Side-chain swaps in a minibinder against small nuclear ribonucleoprotein G-like protein 15

The target was human putative small nuclear ribonucleoprotein G-like protein 15: MSKAHPPELKKFTDKKFSLKLNGGRHVQGILRGFDPFMNLVIDECVEMATSGQQKNIGMVEIRGNSIIMLEALERV

The starting design was an 87-residue minibinder: MKKIILEGKKLYYEEGKKGNYLFFDVNFKDGGEIIKVFKAKKPITEKDIIEKAKEFLKKRDDVEDIEVYIYNENQPDSPALFYALHN

Structure prediction before any mutation:
């Protein structure tokens, strides 16, 4: 916990998210965990290529400082 | 609010699920990075870690390198580089 708060992520556990990352990488996956620094554990992570091709990555950790945009794809 | 607690880099998240996790810092040729996470069964050996890293690299042609870090749960902020693999 530090400065500004993101939306409460607890409600979105096990929900699908779309993330835009530094370097132009765009991924989607299921939120499994997070910490106060917005480091996220994403499961069933799929990279969305600009060509429309999808690459399965599986479970990943996304560093909070790499996240440009975070969007829930499901209602809570 | 519960948080992810990394150990040796162990993951805890909502609902308290726990396990041994391997963390591969994957650097892509386009400058991006992610941390690939594997849930490991105990015990895991150095050989298993290397094979996992090679398998991940083999499936992709856009990875520049993979760095595997080992975290001591007593010093979770001070990981040691265990292995590095370049494409």
């Amino acid at each position: 916990m530090s400065k500004a708060h993101p939306p409460e992520l607890k409600k979105f556990t096990d929900k699908k998210f779309s993330l835009k990352l530094n370097g132009g990488r765009h991924v989607q996956g299921i939120l499994r965990g997070f910490d106060p620094f917005m480091n996220l554990v994403i499961d069933e992570c799929v990279e969305m290529a600009t060509s429309g091709q999808q690459k399965n990555i599986g479970m990943v950790e996304i560093r909070g400082n790499s996240i440009i945009m975070l969007e829930a794809l499901e209602r809570v | 609010m519960k948080k992810i607690i990394l150990e040796g880099k162990k993951l805890y998240y909502e609902e308290g699920k726990k396990g041994n996790y391997l963390f591969f810092d994957v650097n892509f040729k386009d400058g991006g990075e992610i941390i690939k996470v594997f849930k490991a069964k105990k015990p895991i050996t150095e050989k298993d870690i290397i094979e996992k890293a090679k398998e991940f690299l083999k499936k992709r042609d856009d990875v520049e390198d993979i760095e595997v870090y080992i975290y001591n749960e007593n010093q979770p902020d001070s990981p040691a580089l265990f292995y590095a693999l370049h494409n």

The site lay mainly on the target's β-strands. It included the stretch from I57 to R63, hydrophobic side chains such as L21, F34 and V41, and charged ones such as R25, R32 and E47. The starting design could not be placed on the target with confidence. All structures and changes in binding described here were computed, and none was confirmed by measurement. Swaps always refer to binder residues.

1. The first round combined E14T, I35H, K36T and D62E, and was classified by prediction as affinity-reducing. Binder positions 35 and 36 lay in the fourth strand, and the other two in loops. Neither version had a reliable pose, so contacts could not explain the decline. The starting design was retained.

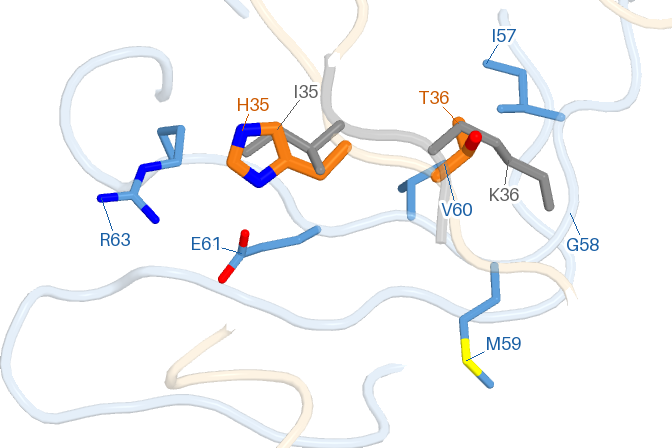
I35H and K36T beside target I57 to E61 and R63, with old side chains in gray, new ones in orange and target residues in blue. Here and below, any dashes link polar atoms that lie close in one sampled model; only those that persist from model to model count as bonds in the text.

2. The variant carrying K2F and F23Y was predicted to bind the target about as well as the starting design. It traded a charge for an aromatic ring in the binder's first strand and added a hydroxyl in the third. Its placement remained uncertain, and neither swap was kept.

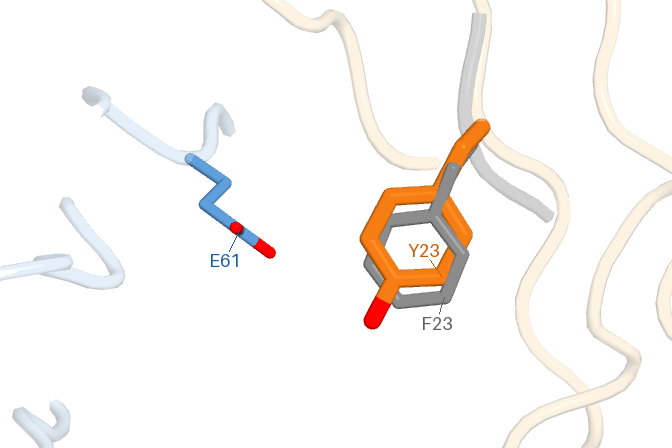
F23Y shown with target E61.

3. K2L, Y13W, E14W and G32W amounted to a neutral change for modelled binding. Tryptophan offers a broad surface for burial, but introducing it in the binder's second strand, a loop and the fourth strand produced no dependable interface. The set was dropped.

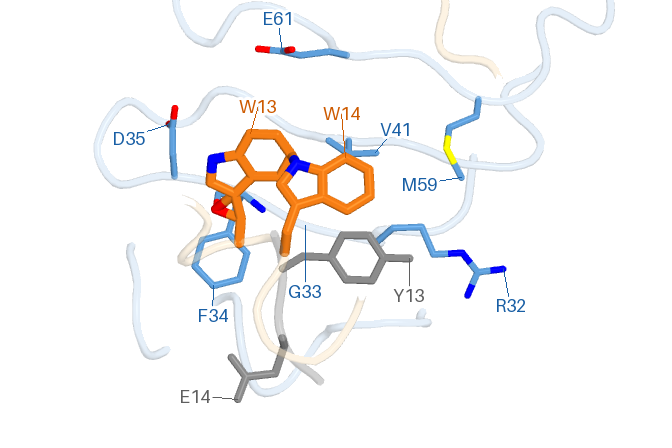
Y13W and E14W with target R32 to D35, V41, M59 and E61.

4. Under K2W and E14Q, the interface was expected to become neither stronger nor weaker. Removing these charges from the binder's first strand and a loop again left its position on the target unresolved, and the starting sequence remained the best design so far.

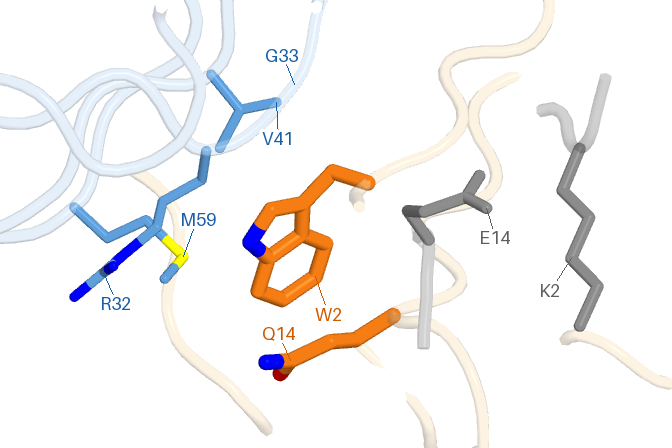
K2W and E14Q with target R32, G33, V41 and M59, the old binder superimposed on the new pose.

5. The pair I4V and K36M was computed to be affinity-neutral. One swap shortened a hydrophobic side chain in the binder's first strand, and the other removed a positive charge from the fourth. There were no trustworthy contacts to compare, and both were discarded.

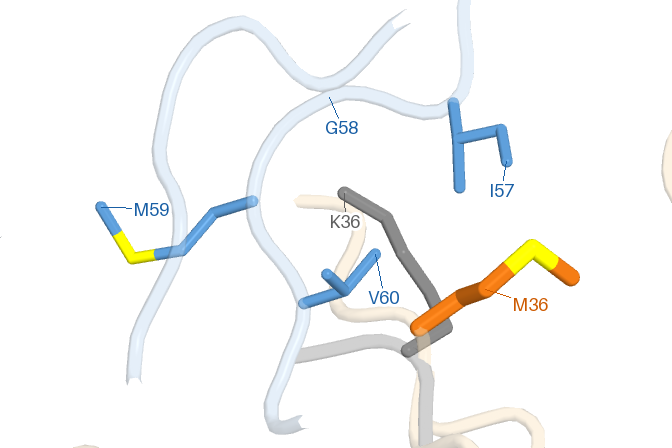
K36M beside target I57 to V60.

6. The Y83Q variant was predicted to bind the target far better. The binder now took a well-defined pose, in which Q83, in its second helix, rested against target G33 and hydrogen-bonded to the backbone of target F34. A glutamine amide suits exposed backbone, and this bond may have helped to locate the helix. The variant became the best design so far.

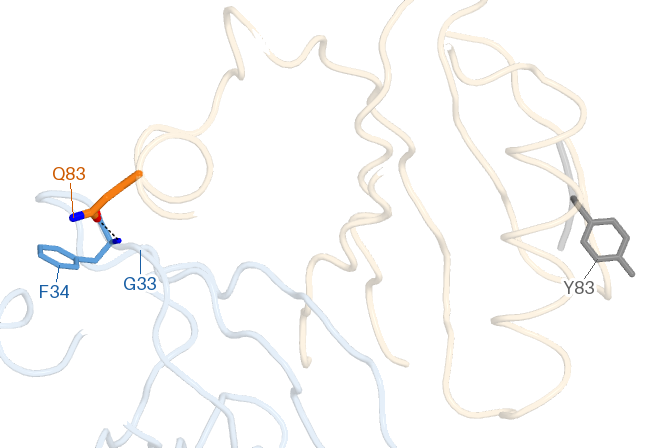
Y83Q with target G33 and F34, the old binder superimposed on the new pose.

7. S78D with Q83Y represented a slight upgrade to predicted binding. The restored tyrosine lay against target G33 and F34 without the backbone hydrogen bond. At binder loop position 78, a hydrogen bond to target E61 gave way to a negative charge near that same glutamate. Lost bonds and neighbouring like charges did not explain a gain. Both swaps were carried forward.

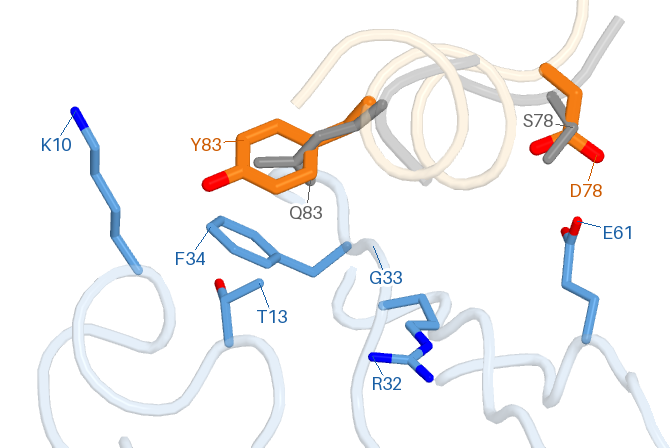
Q83Y and S78D with target K10, T13, R32 to F34 and E61.

8. Under V37I, the modelled interface stayed about as strong. Either residue at this binder strand position formed a main-chain hydrogen bond with target M59 and packed against target M59 and V60. Elsewhere, binder Y83 gained a hydrogen bond to target T13, while binder I34 lost contact with target I57 and binder K36 lost its bond to the target M59 backbone. The extra methyl group appeared tolerable, but was not kept.

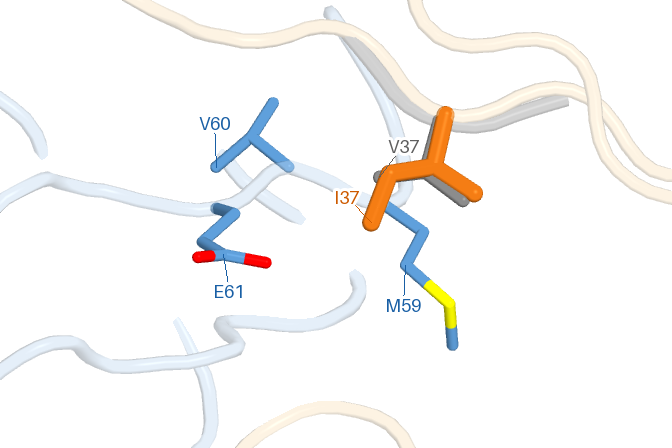
V37I beside target M59, V60 and E61.

9. The combination of K3I, L6V, Y69E and Y83Q was classed as affinity-neutral in the predictions. The three strand positions made no lasting contact with the target before or after. Binder Q83 recovered the bond to the target F34 backbone, binder F56 replaced I34 against target I57, and binder K59 and R60 lost their interactions with target K55. These changes may have offset one another, and none of the swaps was adopted.

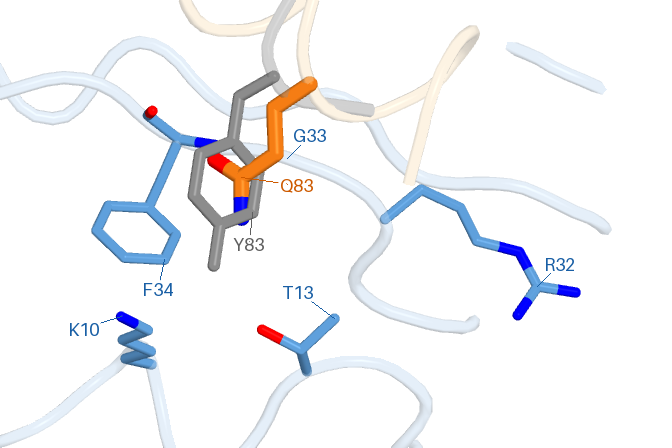
Y83Q with target K10, T13 and R32 to F34.

10. The variant with N74D and D78S was expected to bind far worse. Binder position 74 had no stable contact in either form, while S78 regained its hydrogen bond to target E61. Binder A80 exchanged target D35 for L40, and the interactions of binder K59 and R60 with target K55 disappeared. The local chemistry did not explain so large a loss, although this rejected variant notably restored the starting pairing of S78 with Y83.

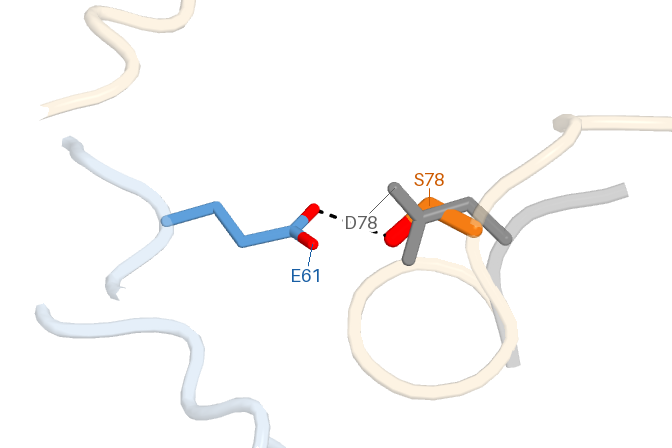
D78S beside target E61.

11. K36S with V37I was probably a downgrade to computed binding. Binder K36 had lain against target I57 and hydrogen-bonded to the backbone of target I57 and M59, whereas serine only grazed target M59 and V60. Binder I37 preserved the strand pairing and also reached target E61. Since V37I alone had been neutral, the short reach of serine was the likelier cause. The pair was set aside.

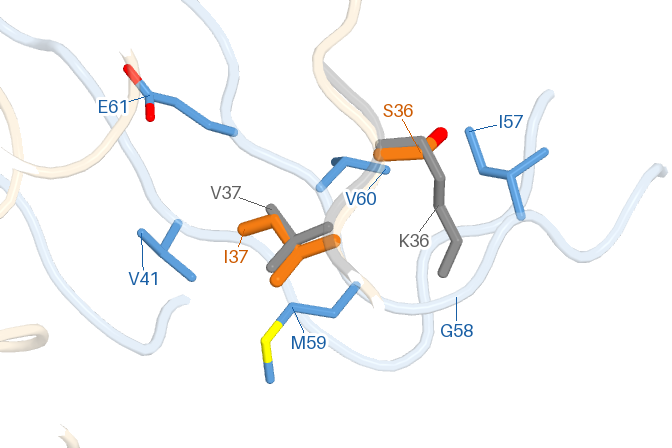
V37I and K36S with target V41 and I57 to E61.

12. Under F23H, F28D, L81W and A84Y, the interface was predicted to become far weaker. Binder F23 had only brushed target E61, but F28 had packed against target R25, L81 against target V41, and A84 against target R32 and V41. Afterwards no reliable pose remained. Crowding of the helix face and loss of the aromatic contact with arginine were both plausible causes, which this round could not separate. All four swaps were rejected.

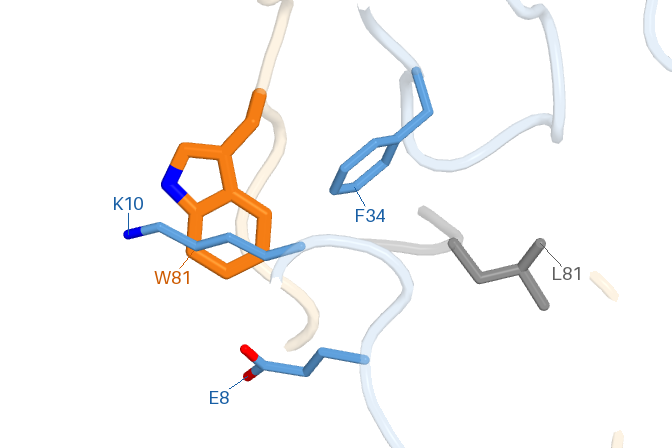
L81W with target E8, K10 and F34, the old binder superimposed on the new pose.

13. A84E alone was computed to be strongly affinity-reducing. The binder's alanine had fitted against target R32 and V41, and with glutamate the binder could no longer be placed confidently. Although the arginine offered a possible charge partner, the result suggested a snug, partly hydrophobic spot unsuited to a longer, charged side chain. Alanine was retained.

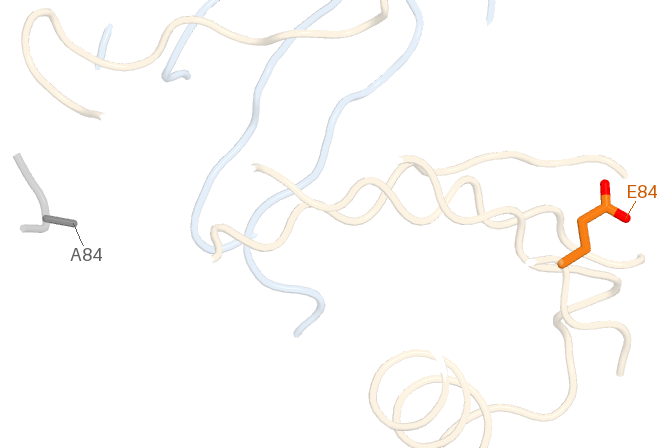
A84E with the old binder superimposed on the new pose and no target residue within drawing range.

14. The V37M variant was predicted to bind far worse. Valine had paired with the backbone of target M59 and packed against target M59 and V60. With methionine the binder adopted a different pose, in which this residue touched target M38 and L70 and paired with the latter's backbone. Valine and isoleucine are both β-branched and favor strands, which may be why they supported the original pairing and flexible methionine did not. Valine stayed.

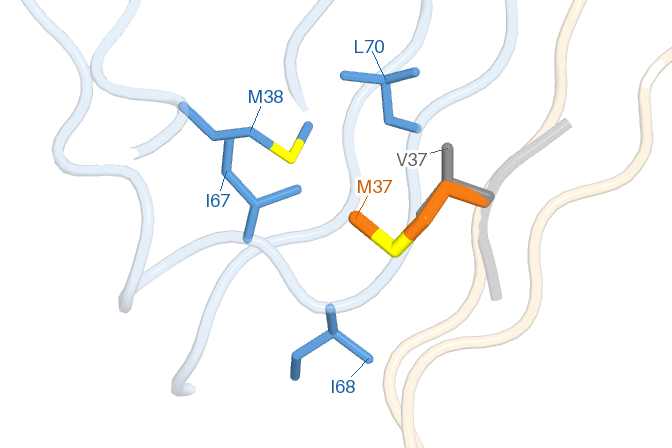
V37M with target M38, I67, I68 and L70, the old binder superimposed on the new pose.

15. D30H amounted to a downgrade in modelled binding. From its binder loop, D30 had touched target G23 and formed a salt bridge with target R25. Histidine made no persistent contact, and the pose changed. The negative charge had probably helped to hold this loop against the arginine, and the swap was discarded.

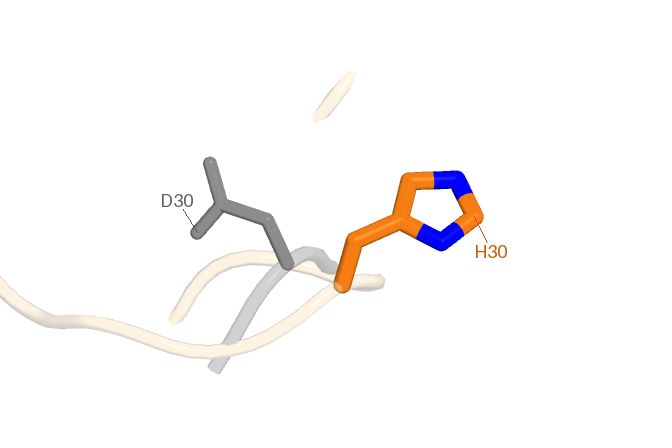
D30H with the old binder superimposed on the new pose and no target residue near enough to draw.

16. Under Y83Q and H86N, the interface was expected to become slightly weaker. Binder Q83 again added a bond to the target F34 backbone, while position 86 had no regular partner in either form. Binder I34 lost its packing against target I57, P79 replaced A80 against target D35, and binder R60 came to pack against target K55. These small shifts offered no clear explanation, and the round 7 sequence remained the best design so far.

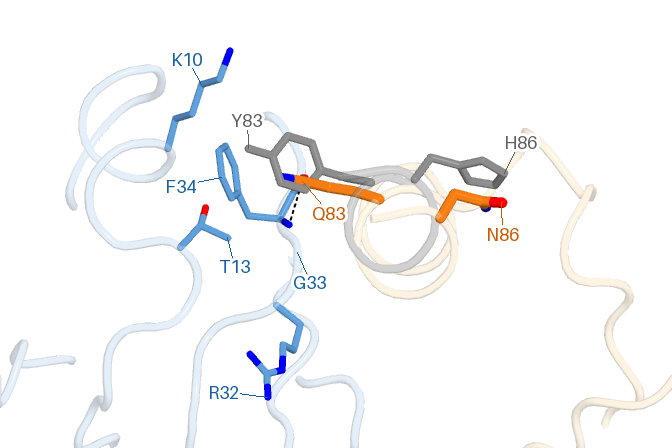
Y83Q and H86N with target K10, T13 and R32 to F34.

17. The set E73P, N74D, F82E and Y83Q was classified by prediction as affinity-enhancing. Only Q83 engaged the target consistently, keeping the packing against target G33 and F34 and adding the backbone bond. Binder K36 lost its bond to target M59, and binder A80 its contacts with target D35 and N39. Because Y83Q had accompanied no gain in rounds 9 and 16, the other swaps may have acted indirectly, perhaps by stiffening the loop or altering surface charge, but none was isolated. All four were kept.

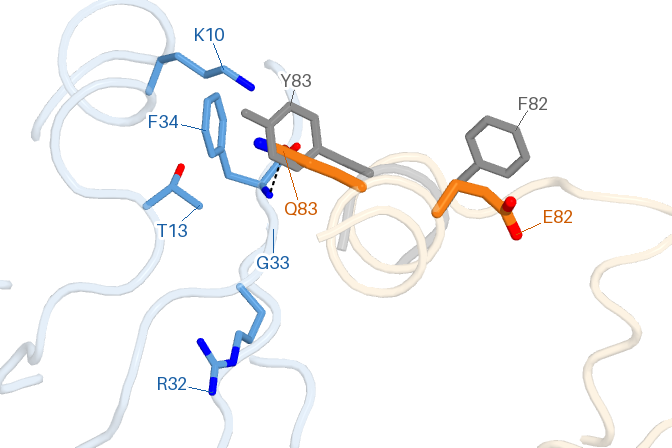
Y83Q and F82E with target K10, T13 and R32 to F34.

The best design overall came from round 17. It differed from the start by E73P, N74D, S78D, F82E and Y83Q, and was predicted to bind far better, with a confidently modelled interface.

Its sequence was: MKKIILEGKKLYYEEGKKGNYLFFDVNFKDGGEIIKVFKAKKPITEKDIIEKAKEFLKKRDDVEDIEVYIYNPDQPDDPALEQALHN

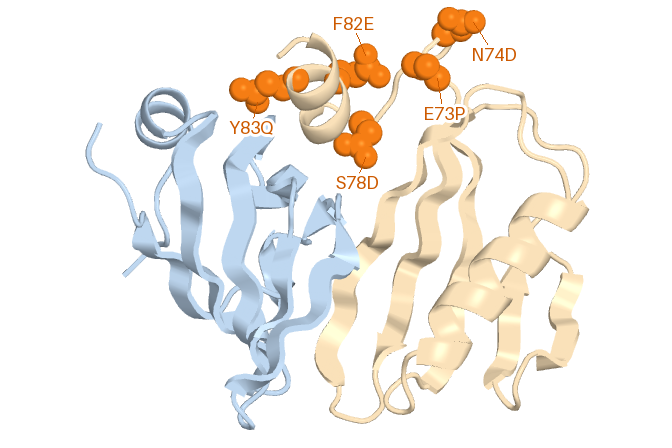
The whole final complex, with the target in pale blue, the binder in pale orange and side chains that differ from the start as orange spheres.

The predictions favored a binder that paired a strand with the target, through main-chain bonds from binder I35 to target E61 and from binder V37 to target M59. Position 37 suited a β-branched residue, either valine or isoleucine. Alongside it, hydrophobic binder I34 covered target L21, V60 and I62, and the long binder K36 reached the backbone of target I57. Target R25 was met by an aromatic ring at binder position 28 and by salt bridges from binder D30 and D62.

On the binder's second helix, the favored face was compact and largely hydrophobic, with A80 against target F34, L81 against target V41 and a small A84 against target R32 and V41. Binder position 83 accepted glutamine, or tyrosine when D78 was present, even though that aspartate lay near target E61. The predictions argued against combining S78 with Y83, placing glutamate at 84 or methionine at 37, and exchanging the acid at 30 for histidine. Less certainly, they also disfavored shortening K36 and adding bulky aromatic residues at 81 and 84.